User: The target is the CinA C-terminal domain-containing protein from Bosea: MIVARKVLVTAESCTAGKLAHLISEVPGAAKVLEGGFVVYSKQAKMRLLGVQRQIIADFTTVSEAVARAMVANALERSGADLAIALTGVTGSEPDENGNPLGRLHVTAGLPDGSRIHRHCEFGSLSPDVLTHAALQMALLSALELLGRPKTGTSPSPRRT

The starting minibinder is: MPTEEELDKMSDEELREVFFELLRQMPSVGNPEFRALLRSALRRLVRRLRRIARRRRRRRRRR

Computed backbone of the complex, before any changes:
């Protein structure tokens, strides 16, 4: 018997799997969490998740384009109903491309093409605070997407 | 700062506002309010995902 696919997949860079871990600890998560991709390095994003090299070359790993590609590929590979992807600079220094501390890109997406994307600039907070902020924003962005009315029938809720 | 019970009763937008206000005022992971906000968002997400899973099953049965 094949187990039905679950609702949620994660695609994490800077948080290194912590989002999936925290979700897994919530009672009832076993019914909803399919799994996650931890694609910490540039190469892992390409090799494990299929993010196109040209997107990374054009926009760097910490960008809206890469976060959106991570969602699209995670949905395709998992068959889940929701993906949450995040990439950002949560360490103690800017990354190799000069992306500053506290830059975060989060995308949540559904298979029908619906997306919420959030670009945050948290500034030079400590790595622990930046990681926590990234996790919180990933959760808030997914909640925003799930709270939207069906397309074509209502005004879009305000996105922030 | 709202209690964890009060956080759980807030709208998603209110929870977001409390989070950003906390970041501006007291950006420390030792602050128990950071942890409470995270727990509230986690519970809220899992609850909604379970509703989606149930609706998906009902829609298939109601073809």
């Amino acid at each position: 018997m094949i187990v039905a696919r679950k609702v949620l997949v994660t695609a994490e860079s800077c948080t290194a799997g912590k989002l999936a871990h925290l979700i897994s600890e919530v009672p009832g998560a076993a019914k909803v969490l399919e799994g996650g991709f931890v694609v910490y390095s540039k190469q892992a994003k390409m090799r494990l998740l299929g993010v196109q090299r040209q997107i990374i070359a054009d926009f760097t790993t910490v960008s809206e384009a890469v976060a959106r590609a991570m969602v699209a590929n995670a949905l395709e590979r998992s068959g889940a109903d929701l993906a949450i992807a995040l990439t950002g600079v949560t360490g103690s220094e800017p990354d190799e491309n000069g992306n500053p501390l506290g830059r975060l890109h989060v995308t949540a997406g559904l298979p029908d093409g619906s997306r919420i994307h959030r670009h945050c600039e948290f500034g030079s907070l400590s790595p622990d605070v930046l990681t926590h902020a990234a996790l919180q924003m990933a959760l808030l962005s997914a909640l925003e997407l799930l709270g939207r009315p069906k397309t074509g029938t209502s005004p879009s809720p305000r996105r922030t | 700062m709202p209690t964890e019970e009060e956080l759980d009763k807030m709208s998603d937008e209110e929870l977001r506002e409390v989070f950003f206000e906390l970041l501006r005022q007291m950006p420390s992971v030792g602050n128990p309010e950071f942890r409470a906000l995270l727990r509230s968002a986690l519970r809220r997400l899992v609850r909604r995902l379970r509703r989606i899973a149930r609706r998906r099953r009902r829609r298939r049965r109601r073809r």

Expert: All structures and binding changes here are computed predictions, unconfirmed by measurement.

User: The binder's Arg43, in helix 3, only grazes target Val26. Which way, if any, would R43V move binding?

Expert: Downward, by prediction, so the starting design remains the running best. Valine grazes the same residue, while binder Leu38 loses target His132. Valine's poorer fit to helices may be responsible.

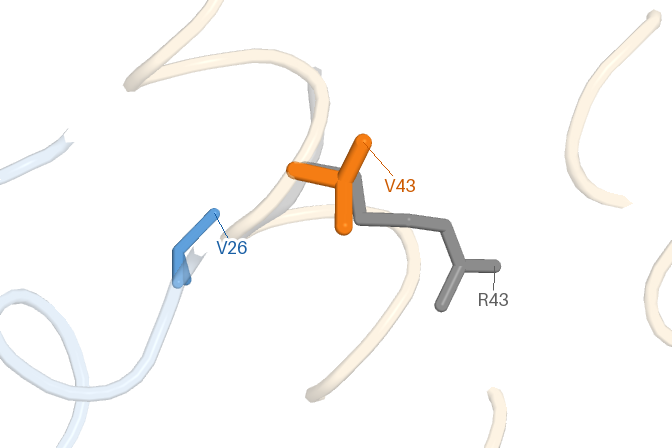
R43V beside target Val26, with the old side chain gray, the new orange and target residues blue. Dashes in these pictures mark polar contacts in a single prediction; the text follows the consensus of the predictions, so the two can differ.

User: Next come V29P, N31D, F34W and A53L together. In the binder's loop, Val29 touches target Asp128 and Val129, and Asn31 has no steady partner. In helix 3, Phe34 packs and hydrogen-bonds with target His132, and Ala53 brushes target Val7. Is affinity likely to rise or fall?

Expert: It is predicted to rise, making this the running best. Pro29 keeps valine's partners and Asp31 stays free. Trp34 rests on target His132 and Ala133, and Leu53 on target Val7 and Lys31. Larger side chains may bury more surface, though no mutation can be credited alone.

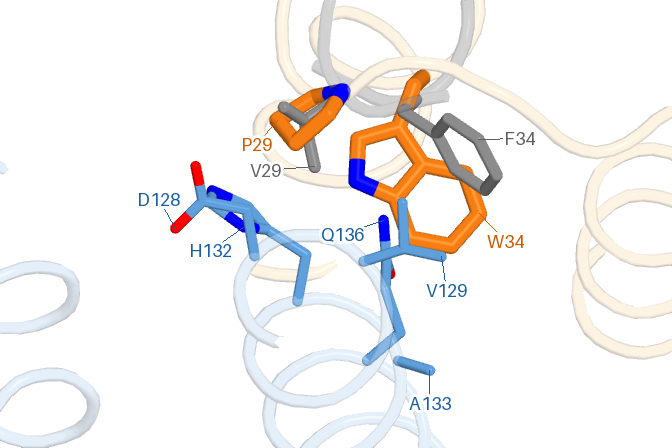
F34W and V29P near target Asp128, Val129, His132 and Ala133.

User: Binder Arg59, late in helix 3, has no lasting target contact. Does R59P improve the design?

Expert: Apparently not; predicted binding is about the same, and the mutation is dropped. Proline makes no steady contact either, and probably disrupts little so near the helix's end.

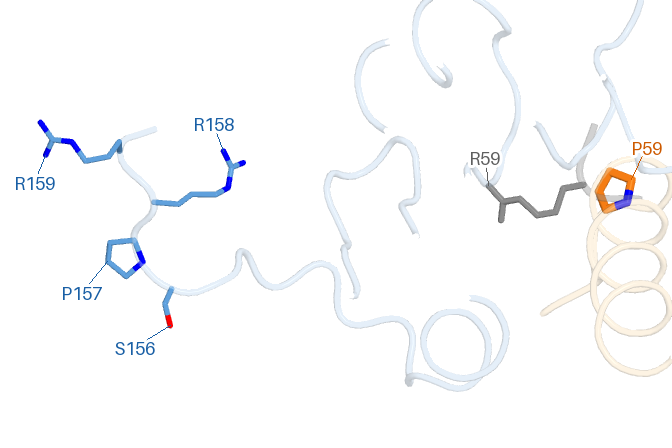
R59P near target Ser156 to Arg159.

User: In helix 3, Leu38 touches target Gln136, Arg48 lies against target Leu143 and hydrogen-bonds to its backbone, and Arg55 and Arg59 are free. Would L38M, R48K, R55G and R59G bind more tightly than the running best?

Expert: No, predicted binding is weaker. Met38 adds target Leu135 and Leu139, while Lys48 adds target Leu146 but lacks the hydrogen bond. That loss could matter, as could the glycines, which contact nothing steadily and may loosen the helix.

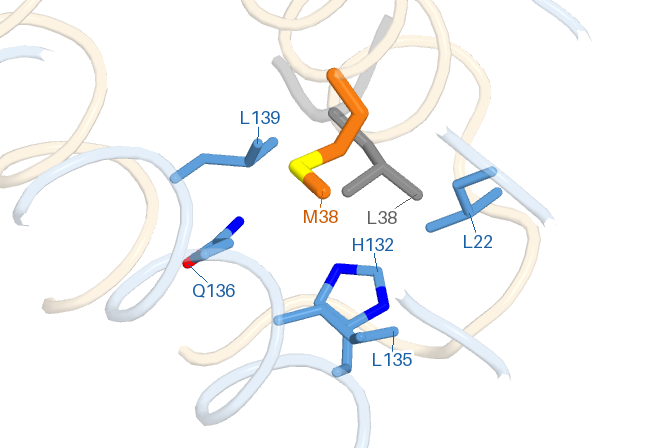
L38M among target Leu135, Gln136 and Leu139.

User: Binder Leu37 touches target Gln136, Leu45 and Arg48 meet target Leu143, and Leu53 meets target Val7 and Lys31. Are L37V, L45Y, R48A and L53F favourable together?

Expert: No, the prediction is strongly unfavourable, with no reliable binding position to read contacts from. The aromatic rings may crowd the interface, and alanine cannot replace arginine's hydrogen bond, but these effects cannot be separated.

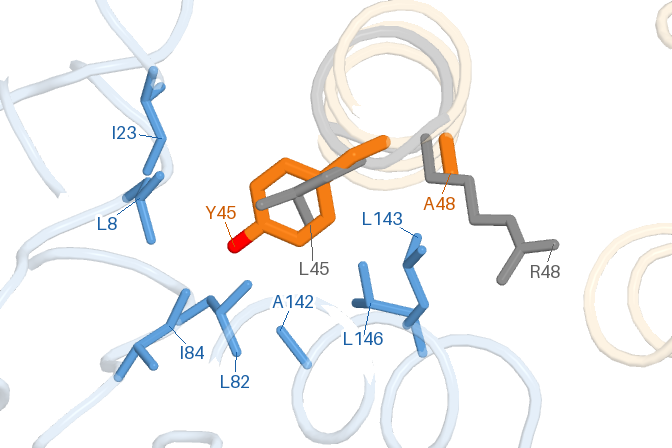
L45Y and R48A near target Leu8, Ile23, Leu143 and Leu146.

User: Binder Arg50 lies across target Gly28 and Val32, hydrogen-bonding to the glycine's backbone. What would you expect from R50V?

Expert: Expect much weaker binding. Val50 touches both residues and target Val26, but the hydrogen bond goes and the binder shifts. Arginine's long, flexible side chain probably suits this spot better than a short, branched one.

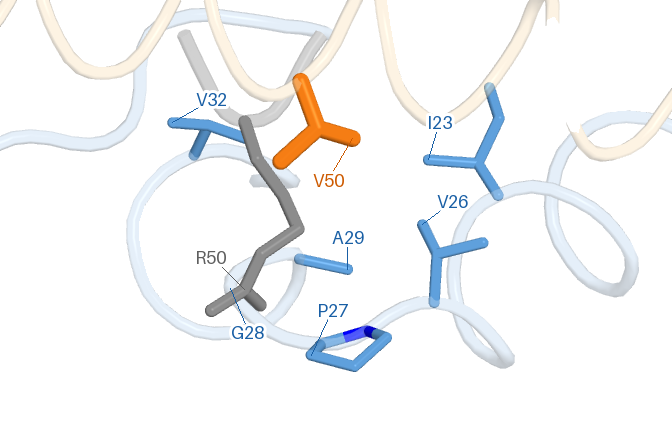
R50V beside target Val26, Gly28 and Val32.

User: Binder Arg56 forms a salt bridge with target Asp81 and hydrogen-bonds to the backbone of target Arg5, close to its like charge. Where would R56E take binding?

Expert: Essentially nowhere, by prediction, so it is not kept. Glu56 has no steady partner. Relief from repulsion may offset the lost bonds, or these exposed contacts may contribute little.

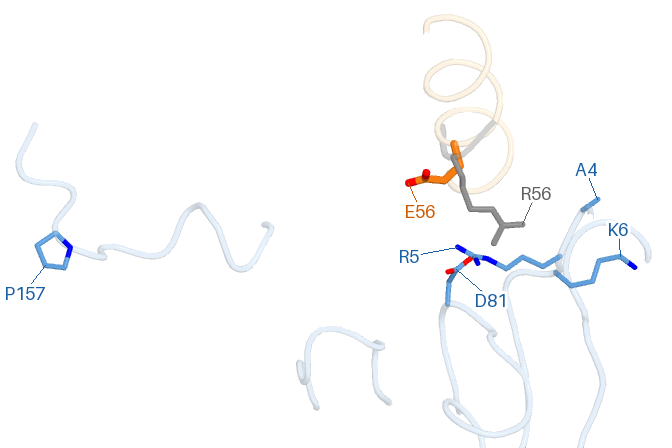
R56E near target Arg5 and Asp81.

User: Met26, in the binder's loop, makes no steady target contact. Would M26G gain or lose affinity?

Expert: It is predicted to gain, and becomes the running best. Glycine is also out of contact, though binder Phe20 now meets target Met137. A more flexible loop might let helix 2 settle against the target.

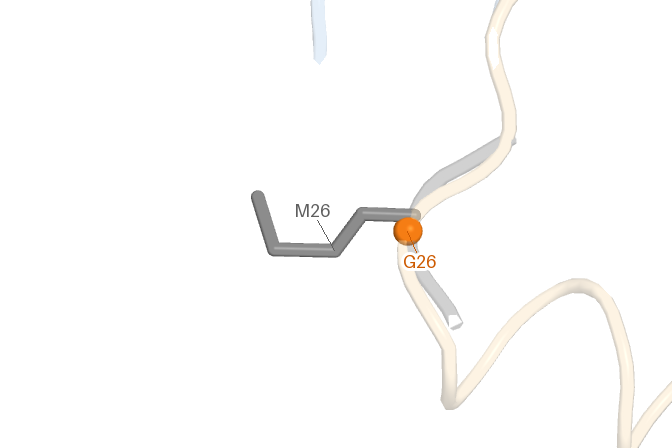
M26G, with no target residue close enough to draw.

User: Val46, in the binder's helix 3, rests on target Val26 and Ala29. Is V46A an improvement?

Expert: It appears not; predicted binding worsens sharply, and the model cannot place the binder with confidence. Alanine is probably too small to fill this hydrophobic contact.

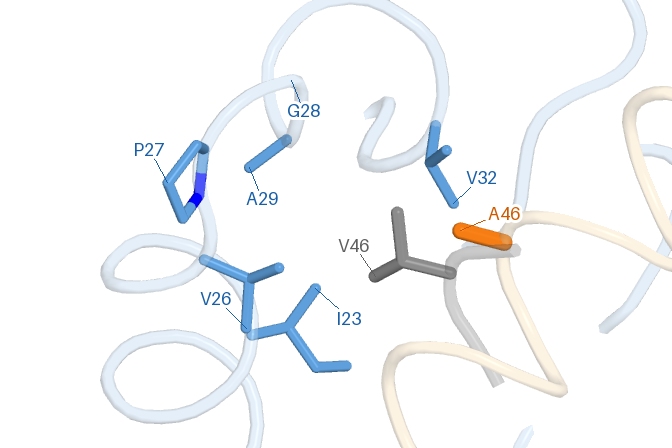
V46A facing target Val26 and Ala29.

User: In helix 2, Arg16 touches target Leu140 and Leu23 touches target Phe122. In helix 3, Arg35 skims target His132 and Leu37 meets target Gln136. Do R16H, L23I, R35Y and L37V tighten binding over the running best?

Expert: No, modelled binding is weaker. His16, Ile23 and Tyr35 keep the old contacts, but Val37 scarcely reaches target Gln136. That shortfall may contribute, as may the lower helix preference of isoleucine and valine.

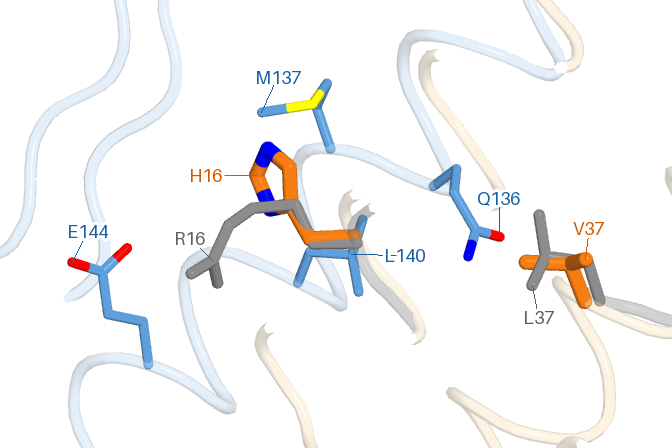
R16H and L37V near target Gln136 and Leu140.

User: With Gly26 in the binder, its Arg50 still touches target Gly28 and Val32, but without the hydrogen bond. Is R50V favourable here?

Expert: No, it is predicted to be highly unfavourable. Valine again adds target Val26, the binder shifts, and its Phe19 leaves target Phe122. The earlier loss therefore probably involved side-chain shape as well as hydrogen bonding.

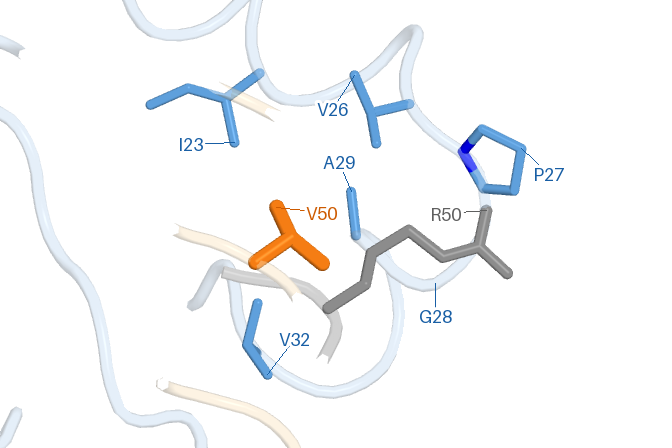
R50V near target Val26, Gly28 and Val32.

User: Along helix 3, Leu37 and Leu38 touch target Gln136, with Leu38 also on target His132. Ala41 meets target Leu139, and Ile52 target Val7. What should I expect from L37T, L38S, A41Y and I52F?

Expert: Expect far weaker binding, with the binder displaced. Thr37 loses contact, Ser38 hydrogen-bonds to target His132 and Tyr41 to target Gln136, and Phe52 moves to target Leu143, Leu146 and Gly147. The new polar bonds apparently cannot make up for the disturbed hydrophobic fit.

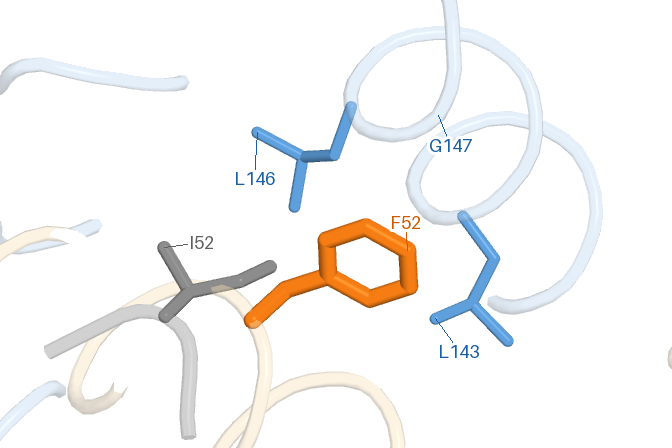
I52F beside target Leu143, Leu146 and Gly147.

User: Ser28, in the binder's loop, has no stable partner on the target. In which direction would S28E move binding?

Expert: Neither; predicted binding holds, and the running best stands. Glutamate finds no partner either, so its charge probably stays in solvent.

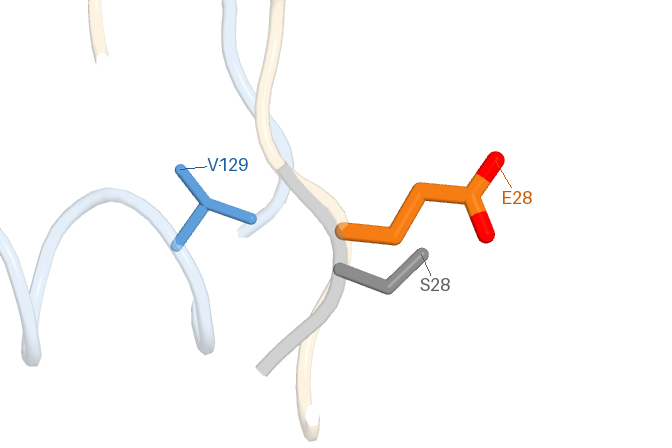
S28E near target Val129.

User: Leu45, midway along the binder's helix 3, sits against target Leu143. Is L45S likely to gain or lose affinity?

Expert: It is predicted to lose a great deal, leaving no dependable binding position. Small, polar serine probably leaves a hydrophobic patch uncovered. Tyrosine here also fared badly, though alongside other mutations.

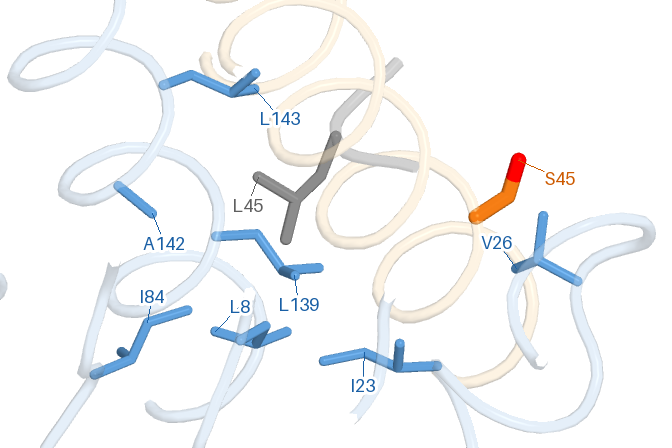
L45S among target Leu8, Ile23, Leu139 and Leu143.

User: Binder Arg57, toward the end of helix 3, touches nothing on the target consistently. Does R57F improve things?

Expert: It appears not; predicted binding is much worse. Phenylalanine has no steady partner either, so the contacts do not explain the drop.

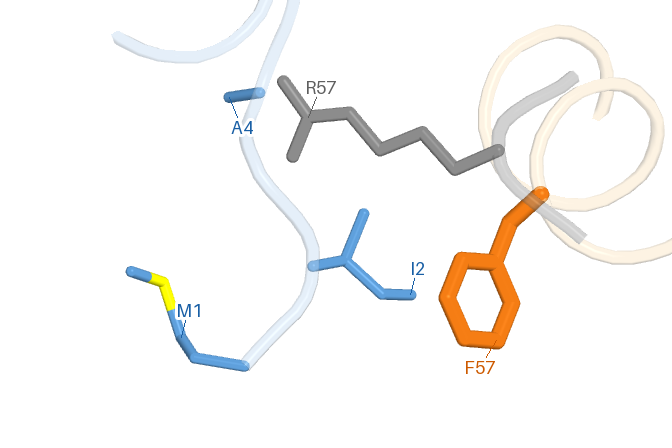
R57F near target Met1, Ile2 and Ala4.

User: Phe19, in the binder's helix 2, nestles among target Phe122, Ala133, Gln136, Met137 and Leu140. Would F19Y bind more tightly than the running best?

Expert: No, predicted binding is essentially unchanged, so phenylalanine stays. Tyrosine hydrogen-bonds to the backbone of target Ala133 but gives up packing against it and target Phe122, perhaps an even trade.

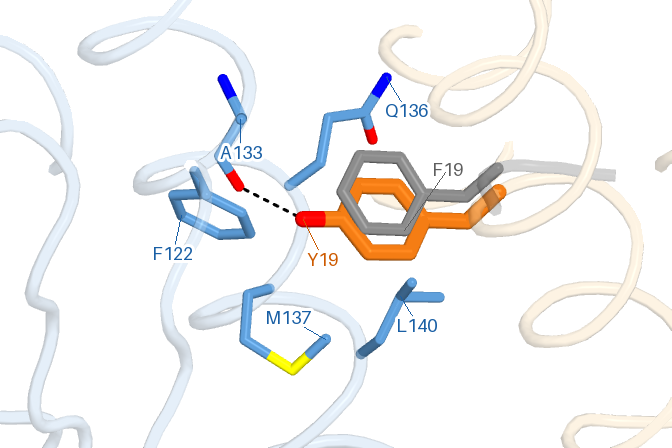
F19Y among target Phe122, Ala133, Gln136, Met137 and Leu140.

User: Is R50W a favourable change for binder Arg50, which lies on target Gly28 and Val32?

Expert: No, the prediction is very unfavourable, and no convincing bound arrangement emerges. Tryptophan's rigid ring, like valine's short branch, probably cannot follow this surface as arginine does.

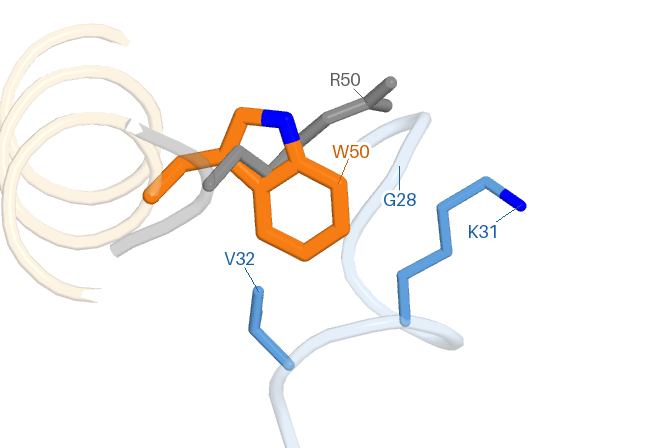
R50W beside target Gly28, Lys31 and Val32.

User: Which design is best overall, and what does this target want?

Expert: The best, predicted to bind better than the start, carries M26G, V29P, N31D, F34W and A53L: MPTEEELDKMSDEELREVFFELLRQGPSPGDPEWRALLRSALRRLVRRLRRILRRRRRRRRRR

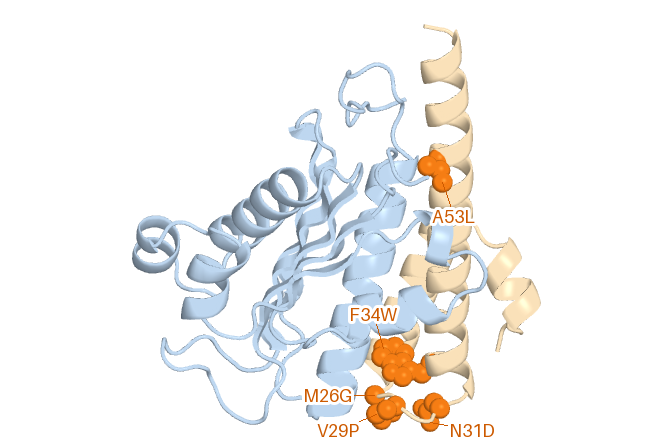
The final complex, with the target pale blue, the binder pale orange and changed side chains as orange spheres.

The predictions favor a largely hydrophobic face on helix 3. Binder Leu45 on target Leu143 and Val46 on target Val26 and Ala29 appear to need their nonpolar bulk, and position 50 prefers arginine across target Gly28 and Val32. Binder Leu42 and Leu49 extend that face but were never varied. Binder Leu37, Leu38, Ala41 and Ile52 seem worth keeping, although they changed only in groups.

On helix 2, either phenylalanine or tyrosine at position 19 suits the patch around target Met137 and Leu140. Glycine is favored at binder position 26, while Pro29, Asp31, Trp34 and Leu53 are supported only as a set. Binder positions 28, 56 and 59 tolerated the single mutations tried.

The predictions argue against shrinking positions 45 or 46, putting valine or tryptophan at 50, and trading hydrophobic packing for polar contacts. They also disfavor R43V and R57F, so a residue with little target contact is not necessarily free to change.